# A nanobody against a flavin reductase-like protein

The starting design was a nanobody that set all three of its CDR loops against a flavin reductase like domain-containing protein from Actinomycetes. All structures and outcomes described here came from computation, not experiment.

Target sequence: MDLRQQGKQQERRREIERERGTGGAVSGAAFTEAMSRLVSGVAVVSARRGDGRPSGLLVSSVCSYSAAPPSVLVALARTSRTCREITAGPDAYFGVHLLARSHAALAKTFAGSSRDKFADVLWDWDGTVPRLSGVPVYAKCRAGAVLPHGDHVIVVGEVVGCAVAEDDPLVYFRRRLDWSLGG

Starting design: QVQLQESGGGLVQAGGSLRLSCAASEHTDNIAIAGWFRQAPGKEREFVAAINWIYGNTYYADSVKGRFTISRDNAKRTQYLQMSSLKPEDTAVYYCAAAHVFLSPDSRSDYEYWGQGTQVTVSS

Folding the sequences together gives this model.
């Protein structure tokens, strides 16, 4: 589920209490409310388009997957350009950028629908992968297993390189990005 | 459970054309990849063509590039193999295949579901 869809579910919050688990499918509003309580980081997934331009998408559905080989798991909306580019076939490369607390504006840029999210963002090519500058964690990934389900696609990415710098993470909880870790 | 059924095989003269169809019983919304393999007598089953079920990207064995076209119709849960400029060496049993996970288009071990096969015979 991308961050834009979570915003639309907020307006249904007042109806959640009427939809108790009665043996049927849980309501979208009840589901979204429950999942908003899962604290997460926020990442930009980037890939190269068929026309050679960069693409990127903000996600909160990223996690480590395997240590041997080093890999991550991401879930991307089927409708996103970035998902299409990553899942076109074997050996597609993509970038995963874990965002810092100072990157709330960058997150809004990549959550939006602008035709050129990279116009006012500092980035450069890491081979075929668009790499954003100034992020605390960057992982270059090779797409592996691709598993569609419902309106999203799970992609396993083997991490072929990564960089880490010290910074406070951008924390997503209850659909807000203004949290800070204690201290 | 996806069940696959091929149709459209038969006897054709060299240089001719044939269209194979493969209908799926259900659940194609979660299929990631579909494809065709073939097996000639005494040979291993070999890759022919595949299609990314979501986005439509296609993959072909070198031996069929330019002569065969794979396509799909998501609404009918059907994939097609249009074969043109057929040669006697294209004679084989053709199998359609599909998987929920796309790993490699041309590795037969990555495919989960298989049809029973349809015979294509190309006479000289």
């Amino acid at each position: 589920m991308d961050l834009r869809q979570q915003g639309k579910q907020q307006e249904r919050r007042r109806e959640i209490e009427r939809e108790r688990g009665t043996g049927g499918a849980v309501s979208g509003a009840a589901f979204t409310e429950a999942m908003s309580r899962l604290v997460s980081g926020v990442a930009v997934v980037s890939a190269r388009r068929g026309d050679g331009r960069p693409s990127g998408l903000l996600v909160s559905s990223v996690c480590s997957y395997s240590a041997a080989p080093p890999s991550v798991l991401v879930a991307l909306a089927r409708t996103s350009r970035t998902c299409r580019e990553i899942t076109a076939g074997p050996d597609a490369y993509f970038g995963v950028h874990l965002l810092a607390r100072s990157h709330a504006a960058l997150a809004k840029t990549f959550a939006g629908s602008s035709r050129d999210k990279f116009a006012d963002v500092l980035w450069d090519w890491d081979g075929t992968v668009p790499r954003l500058s100034g992020v605390p964690v960057y992982a270059k990934c090779r797409a592996g297993a691709v598993l569609p389900h419902g309106d999203h696609v799970i992609v396993v990415g083997e991490v072929v390189g990564c960089a880490v710098a010290e910074d406070d993470p951008l924390v997503y909880f209850r659909r807000r990005l203004d949290w800070s870790l204690g201290g | 459970q996806v069940q696959l059924q091929e149709s459209g095989g038969g006897l054709v003269q060299a240089g001719g054309s044939l269209r194979l169809s493969c209908a799926a019983s259900e659940h194609t919304d979660n299929i990631a990849i579909a494809g065709w393999f073939r097996q000639a007598p005494g040979k291993e089953r070999e890759f022919v063509a595949a299609i990314n079920w979501i986005y439509g990207n296609t993959y072909y064995a070198d031996s069929v590039k330019g002569r065969f076209t794979i396509s799909r119709d998501n609404a009918k849960r059907t994939q097609y193999l249009q074969m043109s400029s057929l040669k006697p060496e294209d004679t084989a049993v053709y199998y359609c295949a599909a998987a929920h996970v796309f790993l490699s288009p041309d590795s037969r071990s990555d495919y989960e579901y298989w049809g029973q096969g349809t015979q294509v015979t190309v006479s000289s």

Numbering is sequential along each chain, not by an antibody scheme. In CDR1, the backbone of D29 hydrogen-bonded to target R78, N30 bonded to the backbone of target G150, and A32 rested on target P148.

In CDR2, N52, Y55 and Y59 bonded to the target backbone at T87, R78 and A88, respectively, while I54 lay against target P148. In CDR3, F102 paired backbone to backbone with target V146, V101 and L103 leaned on the same strand, and P105 met target P90.

## Round 1: N52Q and P105F

N52Q and P105F, applied to the starting design, yielded a tighter predicted binder, which became the incumbent. Q52 kept the bond to the backbone of target T87, and F105 took over the contact with target P90. Aromatic rings often stack well on proline, but the two swaps' contributions could not be separated.

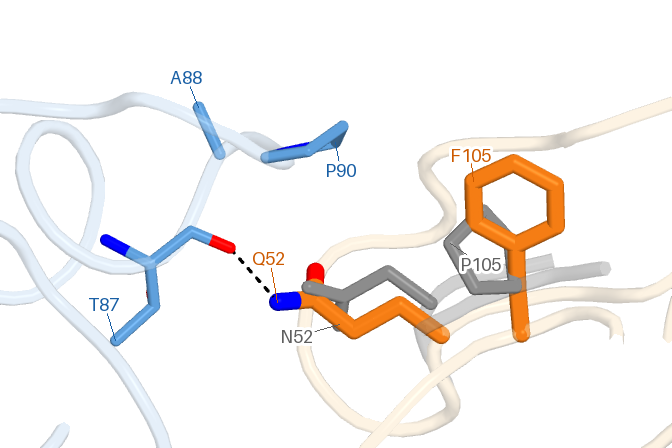
N52Q and P105F beside target T87, A88 and P90, with old side chains gray, new ones orange and target residues blue. These views use one predicted model apiece and draw its polar contacts as dashes; the description keeps to bonds found in a majority of the models.

## Round 2: Q52K and Y55F

What Q52K and Y55F did to predicted binding was weaken it greatly. No reliable pose emerged. Phenylalanine lacks the hydroxyl with which Y55 presumably bonded to target R78, and lysine may have replaced glutamine poorly at target T87.

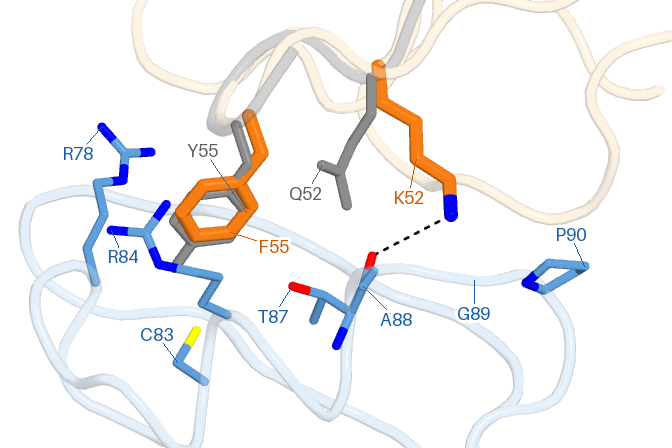
Q52K and Y55F near target R78, R84 and T87.

## Round 3: Y55R and Y59L

The Y55R and Y59L variant was predicted to bind far worse, and could not be placed with confidence. Both tyrosines had bonded to the target backbone, at R78 and A88. Arginine may also have been repelled by target R78 and R84.

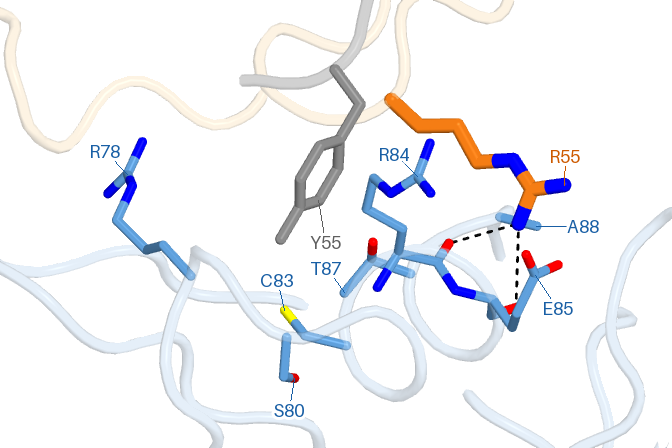
Y55R near target R78, C83 and R84.

## Round 4: R108E

The R108E variant's modelled grip was about as tight as before, so the incumbent stayed. Neither side chain made lasting contact with the target, which probably explains why reversing this CDR3 charge mattered so little.

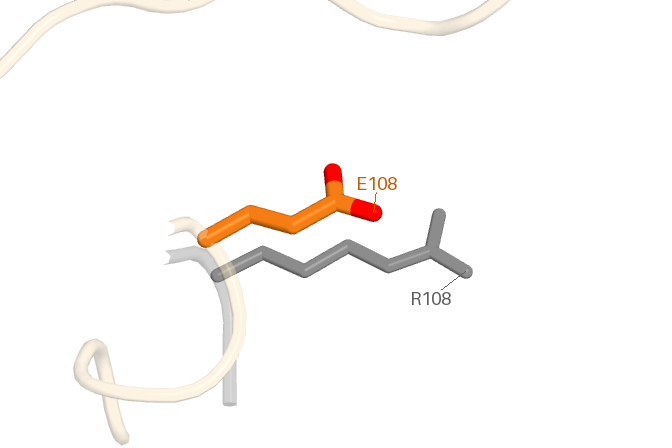
R108E, with no target residue near enough to draw.

## Round 5: L103R and D106S

In the calculations, L103R and D106S appeared to boost binding, and both were kept. R103 lay on target A145 as leucine had, plausibly through its hydrocarbon stem, while position 106 remained without a steady partner. Binder I54 gained contact with target R78, but the contacts did not reveal which swap helped.

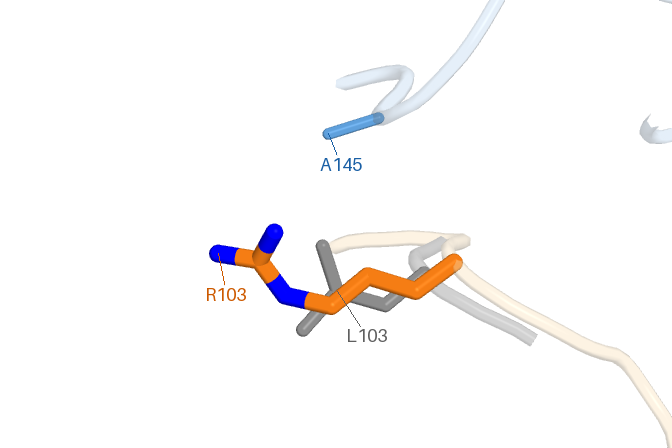
L103R beside target A145.

## Round 6: I54L and H100Q

With I54L and H100Q in place, predicted binding fell. L54 held on to target R78 but left P148, while Q100, like histidine, only grazed the target strand from V146 to P148. Binder N30 also lost its bond to target G150, so the cost may have been partly indirect.

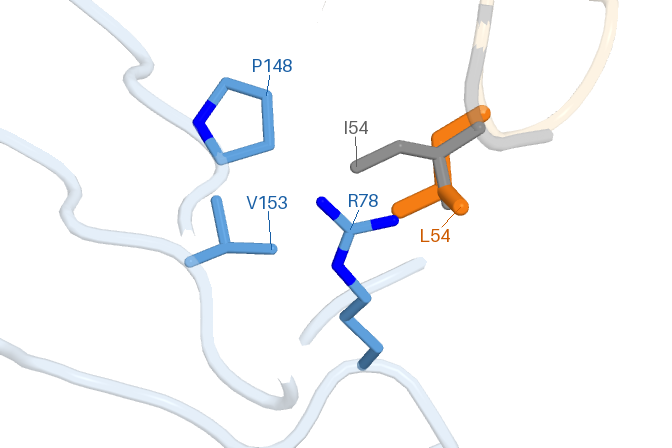
I54L among target R78, P148 and V153.

## Round 7: A32V

A32V yielded a looser binder in the model. Alanine had sat on target P148, whereas valine met target V146 and the pose shifted. Despite new contacts with target A88 and G144, binder N30 lost its hold on target H149 and G150, and binder I54 left target R78. The site apparently had little room for a branched side chain.

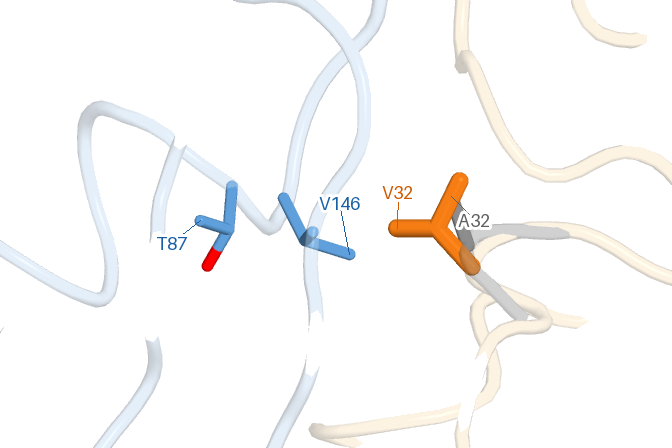
A32V near target T87 and V146, with the old binder laid onto the new pose.

## Round 8: N30R and Y55W

The computed effect of N30R and Y55W was to weaken binding. R30 bonded to target H149 instead of the G150 backbone. W55 lay against target C83 and R84 and bonded to T87, giving up the R78 backbone. The new bonds, including one from binder N57 to target A88, seemingly did not repay the losses.

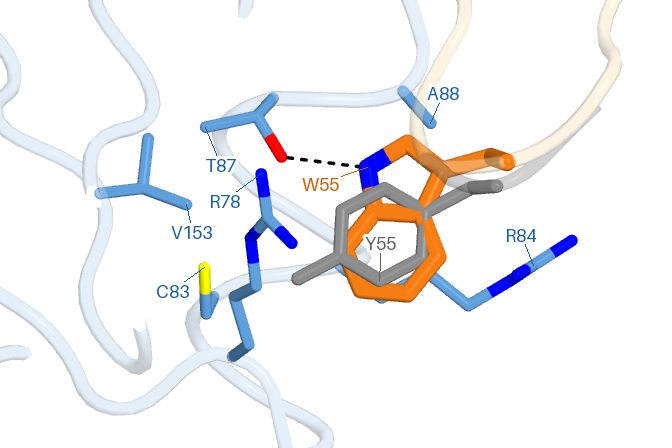
Y55W among target R78, C83, R84 and T87.

## Round 9: N30T and V101I

The N30T and V101I variant was predicted to bind worse. Threonine, perhaps too short, lost the bond to target G150 and only brushed P148 and H149. I101, although larger than valine, kept target L147 but lost A145. Either swap could have been responsible.

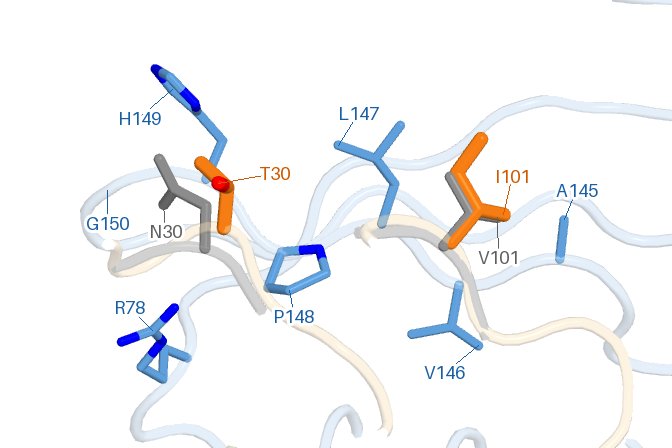
N30T and V101I along target A145 to G150.

## Round 10: F102R

The F102R variant's modelled grip was tighter than before, making it the incumbent. R102 preserved the backbone pairing with target V146, settled against that residue and added a bond to the backbone of target T87. Its length and hydrogen-bond donors probably let it bridge strand and helix. Binder Q52, N57 and F105 gained packing on target T87, A88 and G89, respectively, although binder Y59 lost its bond to target A88.

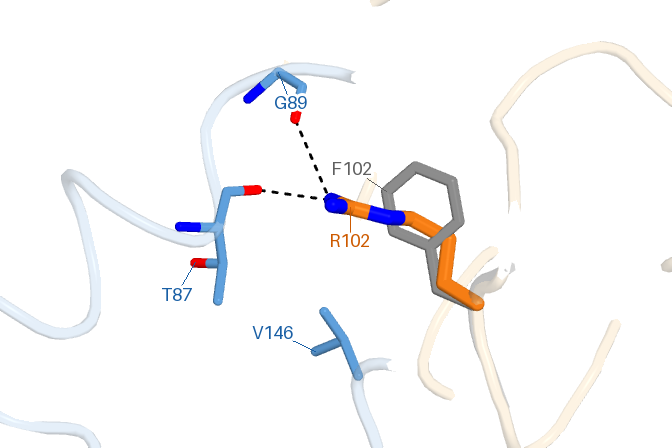
F102R beside target T87, G89 and V146.

## Round 11: A32F and I54W

By computation, A32F and I54W appeared to compromise binding severely, leaving no dependable pose. A32 and I54 had both rested on target P148, and two large rings probably overcrowded that surface.

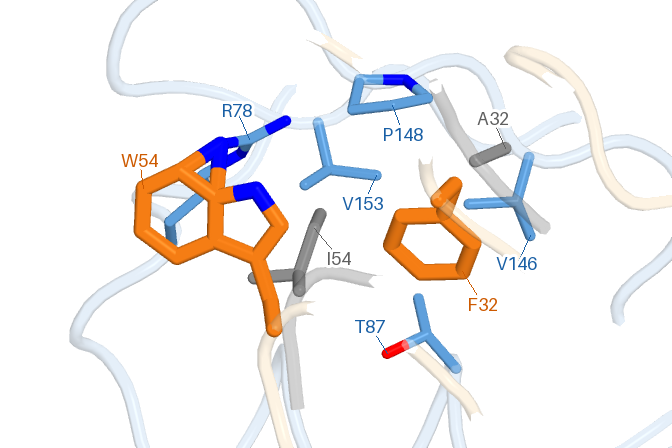
A32F and I54W near target R78, V146 and P148.

## Round 12: N30S and R102F

With N30S and R102F in place, predicted binding fell sharply. Serine made no bond to target G150, and phenylalanine kept the pairing with target V146 but lost the bond to T87. The packing gained in round 10 vanished, and the restored bond from binder Y59 to target A88 evidently did not compensate.

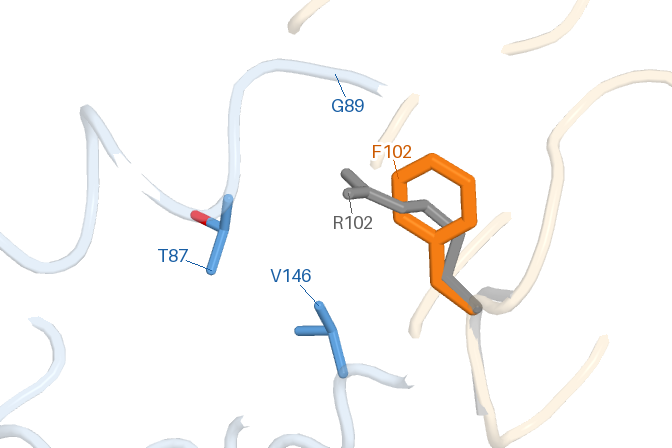
R102F beside target T87, G89 and V146.

## Round 13: N30Y and A32V

N30Y and A32V, applied to the incumbent, yielded a far looser predicted binder with no trustworthy pose. Valine had already been unfavorable in alanine's place at target P148. Replacing the amide bonded to target G150 with a bulky ring may have compounded the problem.

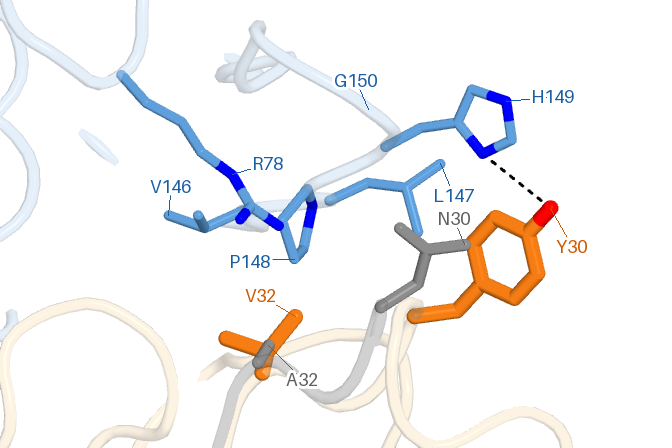
N30Y and A32V near target V146, P148 and G150.

## Round 14: Q52N and R102K

What Q52N and R102K did to modelled binding was weaken it greatly. N52 retained the bond to the backbone of target T87, but not glutamine's second bond or its packing there. K102 kept only the backbone pairing with target V146. Both swaps thus loosened the hold on target T87, suggesting that reach and bonding geometry mattered beyond simply having an amide and a positive charge.

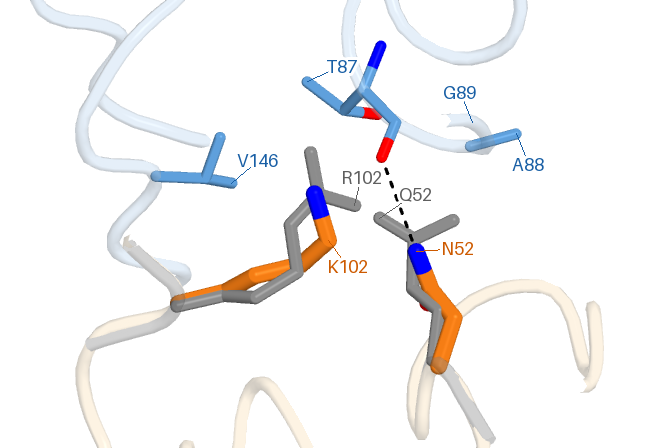
Q52N and R102K around target T87, A88 and V146.

## Round 15: Y55N and V101T

The Y55N and V101T variant bound far worse in the prediction. Tyrosine had covered target R78, C83 and R84 and bonded to the R78 backbone, whereas asparagine scarcely reached the helix. Threonine, valine's polar counterpart, only skimmed target L147. Lost nonpolar contact at both sites was a plausible cause.

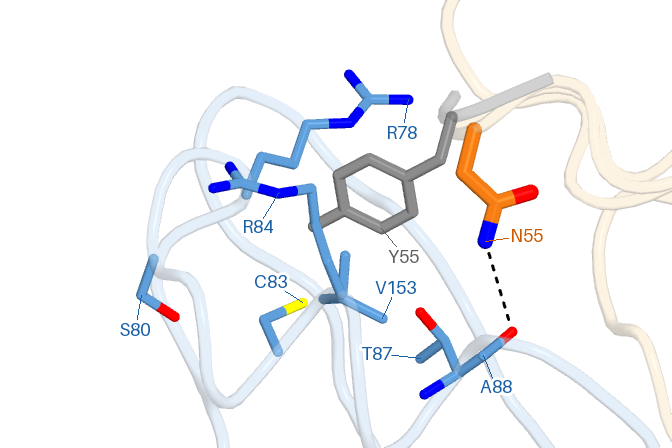
Y55N near target R78, C83, R84 and T87.

## Round 16: I54L

The I54L variant's predicted grip was essentially unchanged, and isoleucine was retained. Leucine again kept target R78 and lost P148, so the latter contact seemed dispensable. This pointed toward H100Q as the liability in round 6, although the incumbent had since changed.

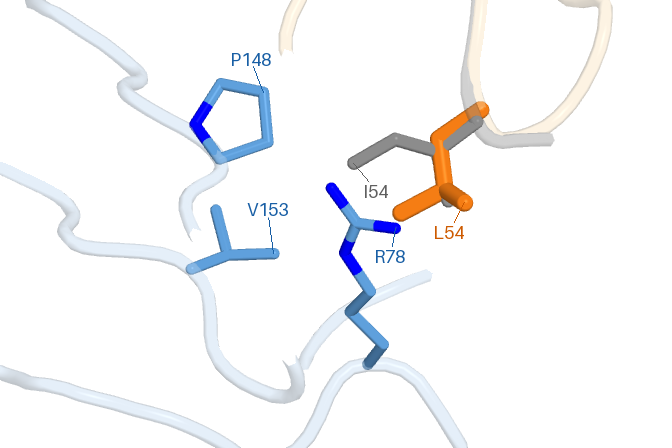
I54L beside target R78, P148 and V153.

## Round 17: I31F

In the model, I31F appeared to be neutral, and it was not adopted. Both side chains only brushed target P148, so the ring apparently found nothing more to hold.

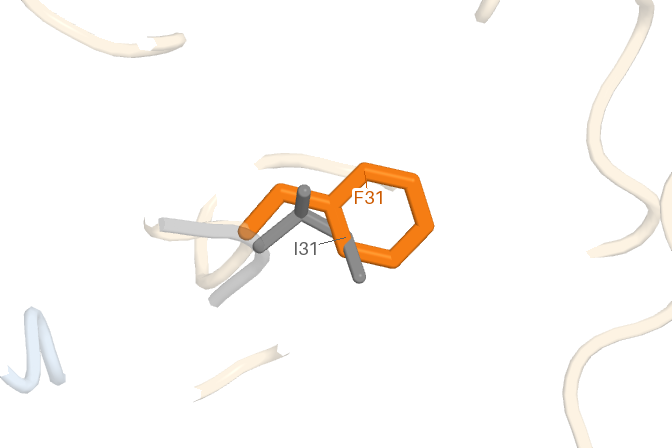
I31F, with no target residue close enough to show.

## The final design and what the target favored

The best design was the incumbent from round 10, carrying N52Q, F102R, L103R, P105F and D106S. It was predicted to bind far better than the start, with a confidently modelled interface.

Final design: QVQLQESGGGLVQAGGSLRLSCAASEHTDNIAIAGWFRQAPGKEREFVAAIQWIYGNTYYADSVKGRFTISRDNAKRTQYLQMSSLKPEDTAVYYCAAAHVRRSFSSRSDYEYWGQGTQVTVSS

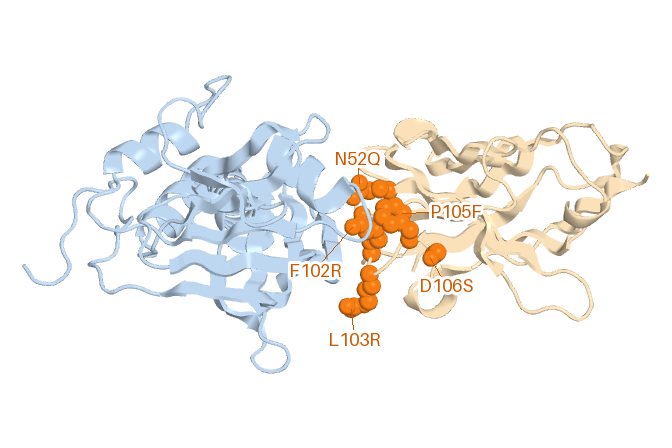
The final complex, with the target pale blue, the binder pale orange and side chains that differ from the start as orange spheres.

The predictions favored side chains able to reach the target's exposed backbone: asparagine at binder position 30 for target G150, tyrosine at 55 for target R78, and glutamine at 52 with arginine at 102 for target T87. Of the retained swaps, only F102R showed its benefit alone.

Around those bonds, they favored fitted nonpolar contacts: a small alanine at 32 on target P148, isoleucine or leucine at 54 against target R78, valine at 101 on target L147, and phenylalanine at 105 over target G89 and P90. Binder positions 31 and 108 tolerated the swaps tried. The predictions argued against enlarging binder A32 and, on the evidence of paired swaps, against replacing binder N30 or Y55 or shortening the side chains that converged on target T87.